# Nanobody edits against a bacterial carrier domain

A serine at the start of a helix marks the binding site on this target, a bacterial carrier domain-containing protein. Hydrophobic side chains follow it along the helix, and a loop leading to two lysines lies nearby.

Target sequence: MAELTAQQHEVAKLLVTTLCLEEVNPEEIVVDEPLFHEGLGLDSIDALELAVAVSNTYGFQLRSGDQQNKKIFSSLAALTDHIEKNRTV

Starting nanobody: EVQLVESGGRLVRTGGSLRLSCAASGFTDSISATGWFRQAPGKEREVVAAIDLKSGYLWHADSVKGRFTISRDNAKNTVYLQMNSLKPEDTAVYYCAALTVDYELGDVDFYWGQGTQVTVSS

Predicted starting complex, target first:
Amino acid sequence: MAELTAQQHEVAKLLVTTLCLEEVNPEEIVVDEPLFHEGLGLDSIDALELAVAVSNTYGFQLRSGDQQNKKIFSSLAALTDHIEKNRTV
Amino acid sequence: EVQLVESGGRLVRTGGSLRLSCAASGFTDSISATGWFRQAPGKEREVVAAIDLKSGYLWHADSVKGRFTISRDNAKNTVYLQMNSLKPEDTAVYYCAALTVDYELGDVDFYWGQGTQVTVSS
């Protein structure tokens, strides 16, 4: 089982704290597991809260209707990759 | 593609009321949730209210509970934010947001408009 990178662990903590996932240990999130529906089971309101939390925490805005947005919430790995490419803080 | 148009923002006095509207057009069948977030100058963005369009579940932030109410009109593809008992700290640009989910492809997409300014004077 792949260990989380430091960046993935940071983002995993943000996920857990922002969405109050009290039963999820950030270190145990599977990096390629889907975040929504079948994987971690996040719903559409969770996705909205996470998008705002990412923007606030890392100092950049997700662009409305940008094709990049479609894939960045697919997994912890994908979200972390996008954050590292765009973060200002 | 989804387009969102906010309207209804204006100057109101403390204690006043205002109703914001968010009209959705384009490929609206795929919208899974709609909500409102706001940003005051120099402040972080804050989700104030949301509705899951599949389940009908409503969510309101603690800072606005009892004062703001999100609702929808399915026939018009329109979501509303009724804002009562307004305070100066509610001054912000309010954005409507929509989330689309394609569960077969695992795709998630976000849309928001240009925003509507709400100013609450003392």
């Amino acid at each position: 089982m792949a260990e989380l990178t430091a960046q993935q662990h940071e983002v995993a903590k943000l996920l857990v704290t922002t969405l109050c996932l009290e039963e999820v240990n950030p270190e145990e999130i599977v990096v390629d597991e889907p975040l929504f529906h079948e994987g971690l089971g996040l719903d559409s309101i969770d996705a909205l809260e996470l998008a705002v939390a990412v923007s606030n925490t890392y100092g950049f805005q997700l662009r409305s209707g940008d094709q990049q947005n479609k894939k960045i919430f697919s997994s912890l790995a994908a979200l972390t990759d996008h954050i590292e490419k765009n973060r200002t803080v | 593609e989804v387009q969102l148009v906010e309207s209804g923002g204006r100057l109101v006095r403390t204690g006043g009321s205002l109703r914001l509207s968010c009209a959705a057009s384009g490929f609206t069948d795929s919208i899974s949730a709609t909500g409102w977030f706001r940003q005051a100058p120099g402040k972080e963005r804050e989700v104030v209210a949301a509705i899951d369009l599949k389940s009908g579940y409503l969510w309101h932030a603690d800072s606005v509970k009892g004062r703001f109410t999100i609702s929808r009109d399915n026939a018009k593809n329109t979501v509303y934010l009724q804002m009562n008992s307004l305070k100066p700290e509610d001054t912000a640009v309010y954005y409507c947001a929509a989330l689309t989910v394609d569960y077969e492809l695992g795709d998630v997409d976000f849309y928001w408009g240009q925003g509507t300014q709400v100013t609450v004077s003392s």

Numbering runs sequentially along each chain and follows no antibody scheme. In the starting model, the binder's CDR1 and CDR2 meet target Ser44 and Ile45, its framework lies along the rest of that helix and the following loop, and CDR3 reaches target Phe36, Gly65 and Lys70.

Every structure here is predicted, and every binding outcome is computed from those models rather than measured. Each variant is made from, and compared with, the working design, meaning the best one so far.

## Variant 1

What does Tyr57Leu do in the binder's CDR2?

It is predicted to be neutral, so Tyr57 stays. The tyrosine rests against target Ile45, which leucine only grazes. That contact appears to contribute little.

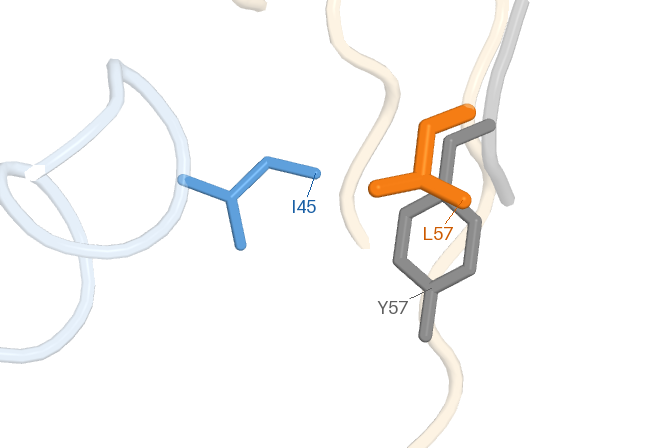
Tyr57Leu beside target Ile45, with the old side chain in gray, the new one in orange and the target in blue. Each close-up shows one of several predicted models, with close polar atoms joined by dashes; only those that persist from model to model count as bonds in the text.

## Variant 2

How does Ile51Tyr, also in CDR2, compare?

Predicted affinity is about the same, and the working design is unchanged. Binder Ile51 only brushes target Ile45, and tyrosine finds no consistent contact, so there is little to lose or gain.

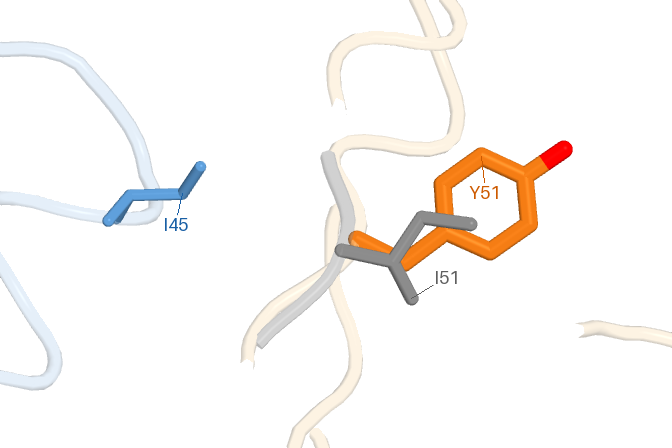
Ile51Tyr, shown with target Ile45.

## Variant 3

What happens when CDR3 takes Leu99Asn and Asp109Glu together?

Predicted affinity rises sharply, and both edits enter the working design. Binder Leu99 lies against target Ser44 and Ala47, whereas asparagine hydrogen-bonds to the Ser44 backbone and touches Leu48. Binder Asp109 only skims the target loop, while the longer glutamate meets Ser64 and hydrogen-bonds to the Gly65 backbone.

Elsewhere, binder Asp52 gains a hydrogen bond to target Ser44 and binder Val101 reaches target Phe36, though some framework contacts go. Better polar pairing plausibly explains the gain, but this variant cannot divide the credit between its edits.

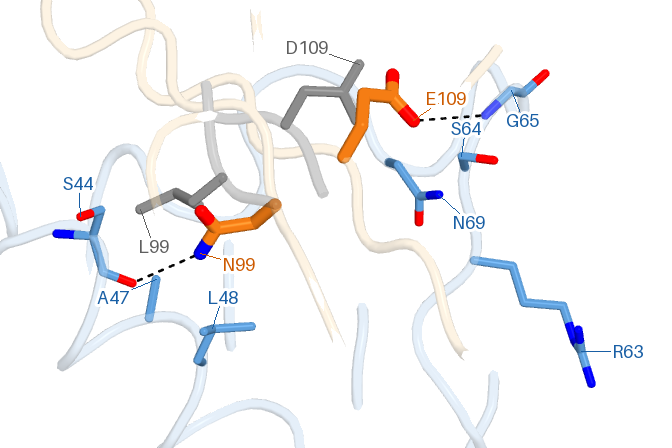
Leu99Asn and Asp109Glu among target residues including Ser44, Leu48, Ser64 and Gly65.

## Variant 4

How do two aromatic edits, Ala33Phe in CDR1 and Asp107Trp in CDR3, fare?

This variant is expected to be a far weaker binder, and neither edit is kept. Binder Phe33 retains alanine's contacts with target Ser44 and Ile45 and adds Leu48. Binder Trp107 leans on target Lys70 but gives up aspartate's hydrogen bond to the Lys71 backbone.

Binder Asp52 also loses hold of target Ser44 and Ile45. Crowding at the helix, the loss of an acid beside the lysines, or both could be responsible.

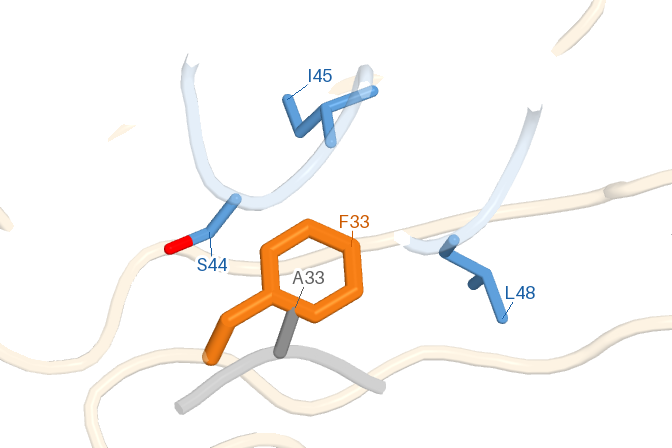
Ala33Phe with target Ser44, Ile45 and Leu48.

## Variant 5

What follows from Glu109Leu, which makes an acidic CDR3 position hydrophobic?

Predicted affinity increases, and Leu109 is carried forward. Glutamate's contacts with target Ser64 and Gly65 give way to leucine's with Gln67 and Lys70. Although several hydrogen bonds disappear, binder Asp107 gains salt bridges to target Lys70 and Lys71, and the backbone of binder Leu105 bonds to Lys71. Leucine may suit the aliphatic stems of the target's glutamine and lysine while letting the nearby acid pair with the charges.

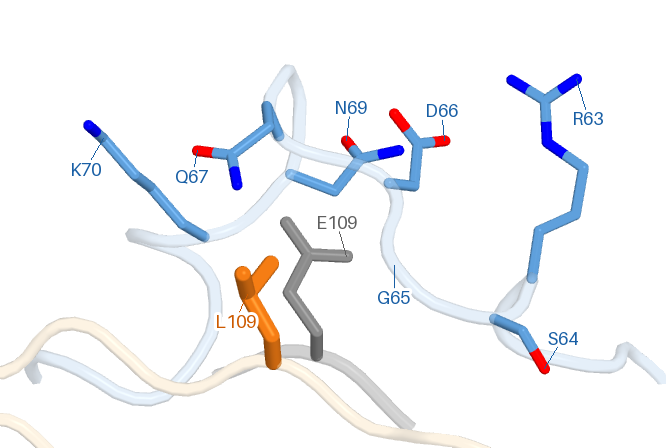
Glu109Leu near target residues including Ser64, Gly65, Gln67 and Lys70.

## Variant 6

What is the effect of Thr34Leu in CDR1?

The edit is predicted to be neutral and is not adopted. Binder Thr34 has only a marginal contact with target Leu48, and leucine has no lasting one, which suggests that this position lies largely outside the interface.

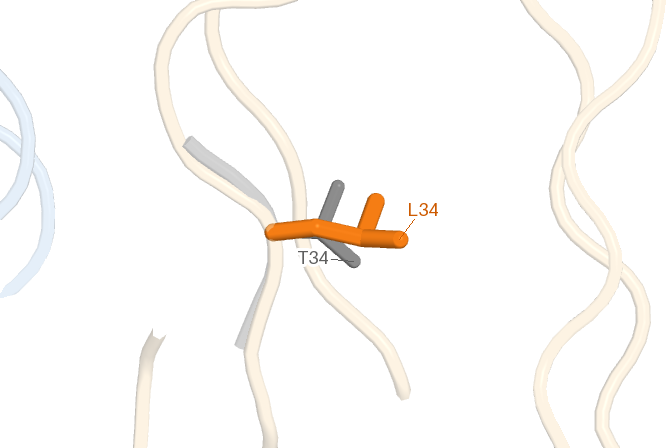
Thr34Leu, with no target residue close enough to be drawn.

## Variant 7

How does the design respond to Val101Tyr in CDR3?

Predicted affinity falls, so Val101 remains. Valine sits against target Phe36 and Ser44, whereas tyrosine meets Phe36 and His37. Binder Tyr103 loses its contacts with target Phe36 and Asp43, and binder Asp52 loses its hydrogen bond to target Ser44. The new ring may compete for space that Tyr103 already uses.

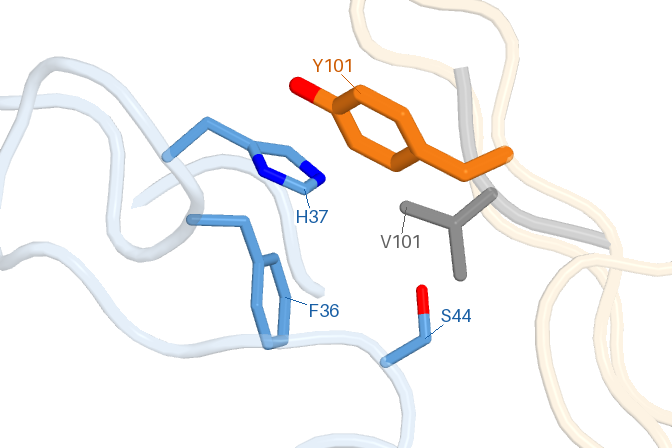
Val101Tyr with target Phe36, His37 and Ser44.

## Variant 8

What does Asn99Met change in CDR3?

It is predicted to be strongly deleterious, and the working design keeps Asn99. Methionine touches target Ser44 and Ala47, as the starting leucine does, but lacks asparagine's hydrogen bond to the Ser44 backbone. The bond from binder Asp52 to that serine also goes, as do contacts made by binder Val101 and Tyr103. Because the edit stands alone, it points to the importance of asparagine, whose compact amide probably helps position its neighbours.

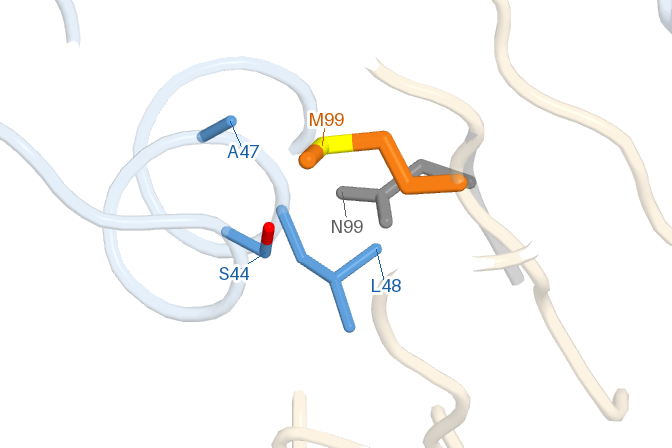
Asn99Met beside target Ser44, Ala47 and Leu48.

## Variant 9

What comes of enlarging two hydrophobic side chains, with Ala50Ile in CDR2 and Val108Leu in CDR3?

Predicted affinity decreases steeply, and both edits are dropped. Binder Ile50 keeps the contact with target Ile45 and adds Leu48. Binder Leu108 keeps target Phe36, Phe73 and the backbone bond to Lys70, and adds Ala47.

However, binder Val101, Tyr103 and Tyr111 part from target Phe36, Asp43 and Ser64, respectively. Extra bulk may wedge the surfaces apart, though neither edit can be singled out.

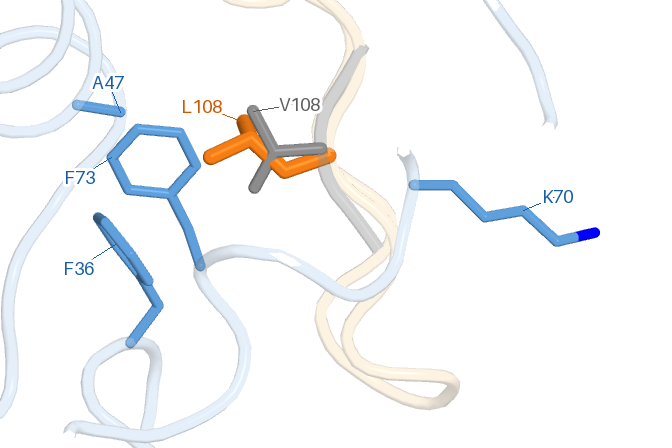
Val108Leu with target Phe36, Ala47, Lys70 and Phe73.

## Variant 10

Does adding a negative charge to CDR3 through Leu105Asp alter the prediction?

Predicted affinity holds level, and Leu105 stays. Leucine's hydrogen bond to target Lys71 comes from its backbone, while aspartate hardly reaches that lysine and forms no salt bridge. Opposite charges can be close without pairing.

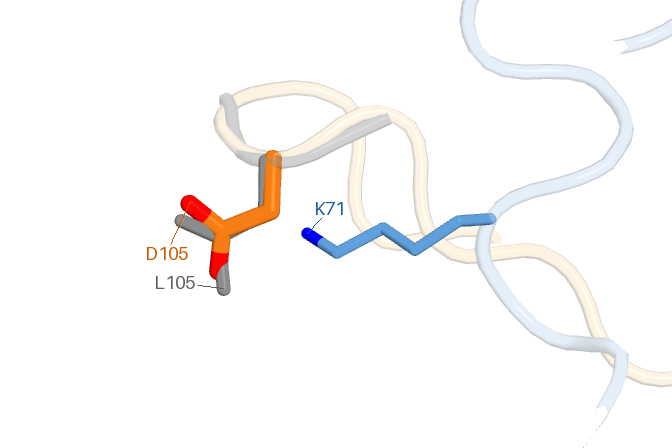
Leu105Asp near target Lys71.

## Variant 11

How does Asn99Asp, an amide exchanged for an acid of similar shape, turn out?

The variant is expected to be a weaker binder, so Asn99 is retained. Aspartate still touches target Ser44 and Leu48, but the hydrogen bond to the serine's backbone is gone, along with binder Asp52's bond to the same residue. A likely reason is that this CDR3 position needs a side-chain hydrogen-bond donor, which aspartate, methionine and leucine all lack.

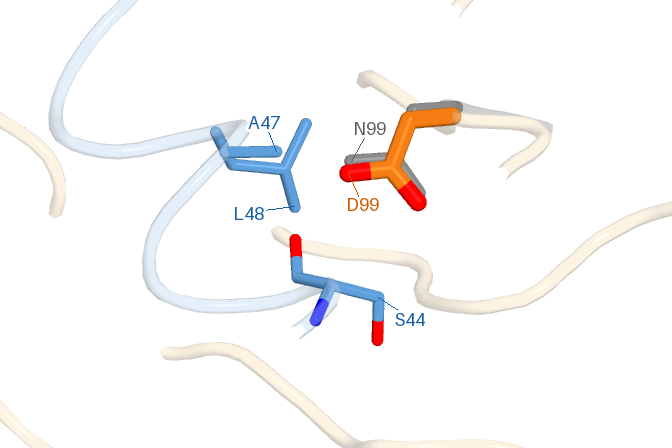
Asn99Asp with target Ser44, Ala47 and Leu48.

## Variant 12

What happens when Asp107Glu lengthens a CDR3 acid by one methylene?

The edit is predicted to be beneficial, and Glu107 joins the working design. Both acids touch target Lys70 and Lys71 and form salt bridges with them, so the local contacts do not explain the difference. Elsewhere, binder Leu109 gains target Asp66, and binder Trp112 gains target Val52 and Leu62. Perhaps the longer reach preserves the charge pairs while the adjoining segment settles closer.

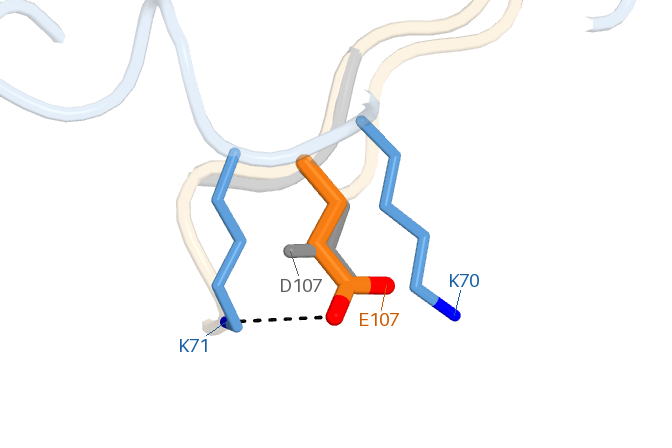
Asp107Glu beside target Lys70 and Lys71.

## Variant 13

What results from Glu104Ser, which removes a charge from CDR3?

Predicted affinity scarcely moves, and Glu104 remains. The glutamate only grazes target His37 and serine makes no persistent contact, so this side chain probably faces mostly solvent.

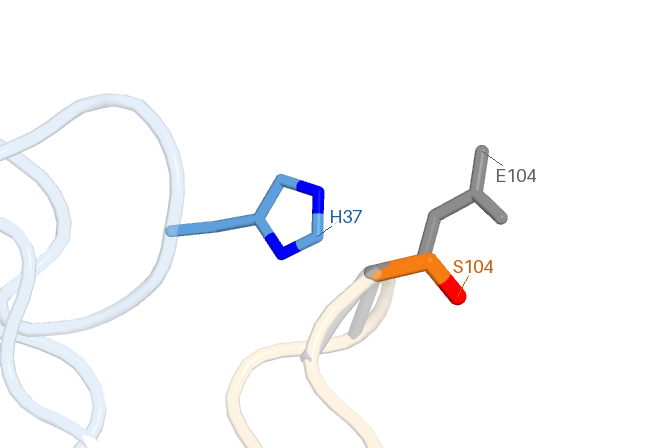
Glu104Ser, shown with target His37.

## Variant 14

How does Trp59Val, a much smaller side chain in CDR2, compare?

It is predicted to be neutral, leaving the working design as it is. Tryptophan spans target Ile45 and Glu49, while valine reaches only Ile45. Binder Val47 picks up target Glu49, possibly compensating, although binder Trp112 loses target Val52. The large ring at position 59 seems dispensable.

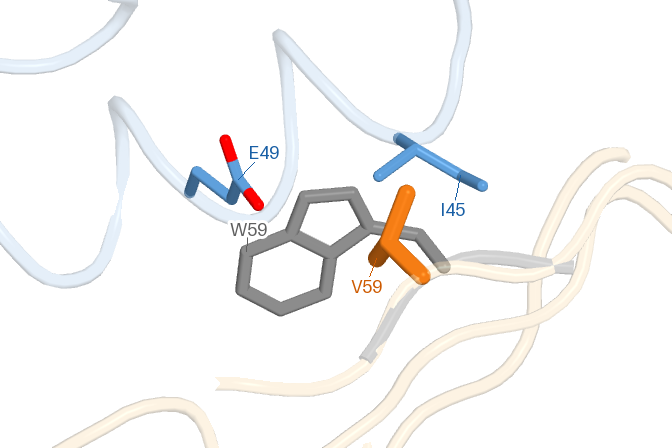
Trp59Val with target Ile45 and Glu49.

## Variant 15

What about Trp59Lys in CDR2 combined with Glu104Asn in CDR3?

This variant is expected to bind about equally well, and neither edit is carried forward. Binder Lys59 keeps the contacts with target Ile45 and Glu49 and adds a salt bridge to Glu49. Binder Asn104, like glutamate, only brushes target His37. The cost of desolvating the charges, or the loss of a hydrogen bond from binder Arg45 to target Asn56, may offset the new bridge.

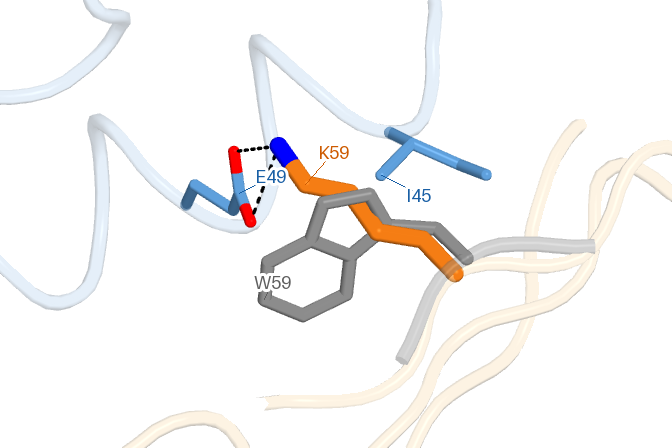
Trp59Lys beside target Ile45 and Glu49.

## Variant 16

What does Ala97Trp do at the base of CDR3?

Predicted affinity falls by a wide margin, and Ala97 stays. Alanine scarcely reaches target Leu48, and tryptophan presses against it. Yet binder Ala33 and Trp59 both lose target Ile45, and binder Arg45 loses a hydrogen bond to target Asn56. The indole is probably too large for the gap and displaces the surrounding surface.

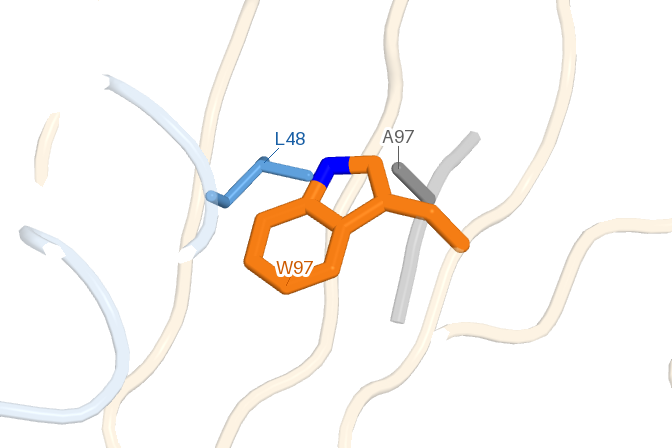
Ala97Trp with target Leu48.

## What this target wants from a binder

The best design overall is variant 12, which differs from the start by Leu99Asn, Asp107Glu and Asp109Leu. It is expected to be a far stronger binder than the starting nanobody, and its interface is modelled with confidence.

Final sequence: EVQLVESGGRLVRTGGSLRLSCAASGFTDSISATGWFRQAPGKEREVVAAIDLKSGYLWHADSVKGRFTISRDNAKNTVYLQMNSLKPEDTAVYYCAANTVDYELGEVLFYWGQGTQVTVSS

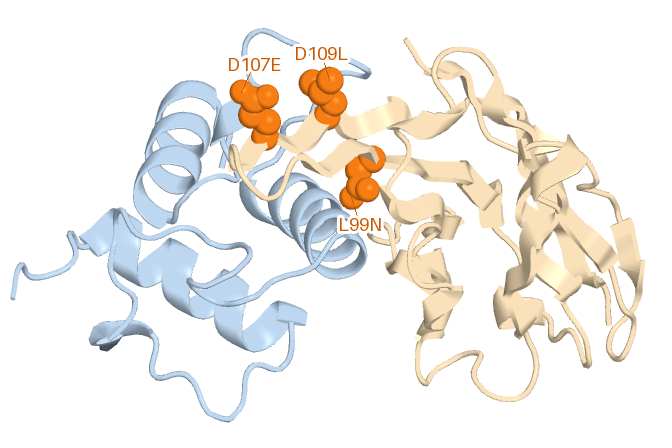
The whole final complex, with the target in pale blue, the binder in pale orange and the side chains that differ from the start as orange spheres.

Around target Ser44, the predictions favor precise polar pairing. Binder position 99 does best with asparagine, whose hydrogen bond to the serine's backbone is accompanied by bonds from binder Asp52 and Tyr103. At target Lys70 and Lys71, they favor an acid at binder position 107, glutamate over aspartate, with hydrophobic leucine nearby at 109.

Between these patches, binder Val101 and Val108 cover target Phe36, and binder Val108 and Phe110 meet target Phe73. Binder Phe110 and Trp112 lie along the hydrophobic face of the target helix and hydrogen-bond to the following loop, though no variant tests either residue.

The predictions disfavor losing the amide at binder position 99 or placing a large ring at 97 or 101. Added bulk at 33, 50, 107 and 108 is also suspect, on the less certain evidence of paired edits. Positions 34, 51, 57, 59, 104 and 105 tolerate the edits tried without predicted gain. Overall, the models favor compact side chains facing the start of the target helix, where a bigger residue tends to add a contact of its own at the expense of its neighbours' contacts.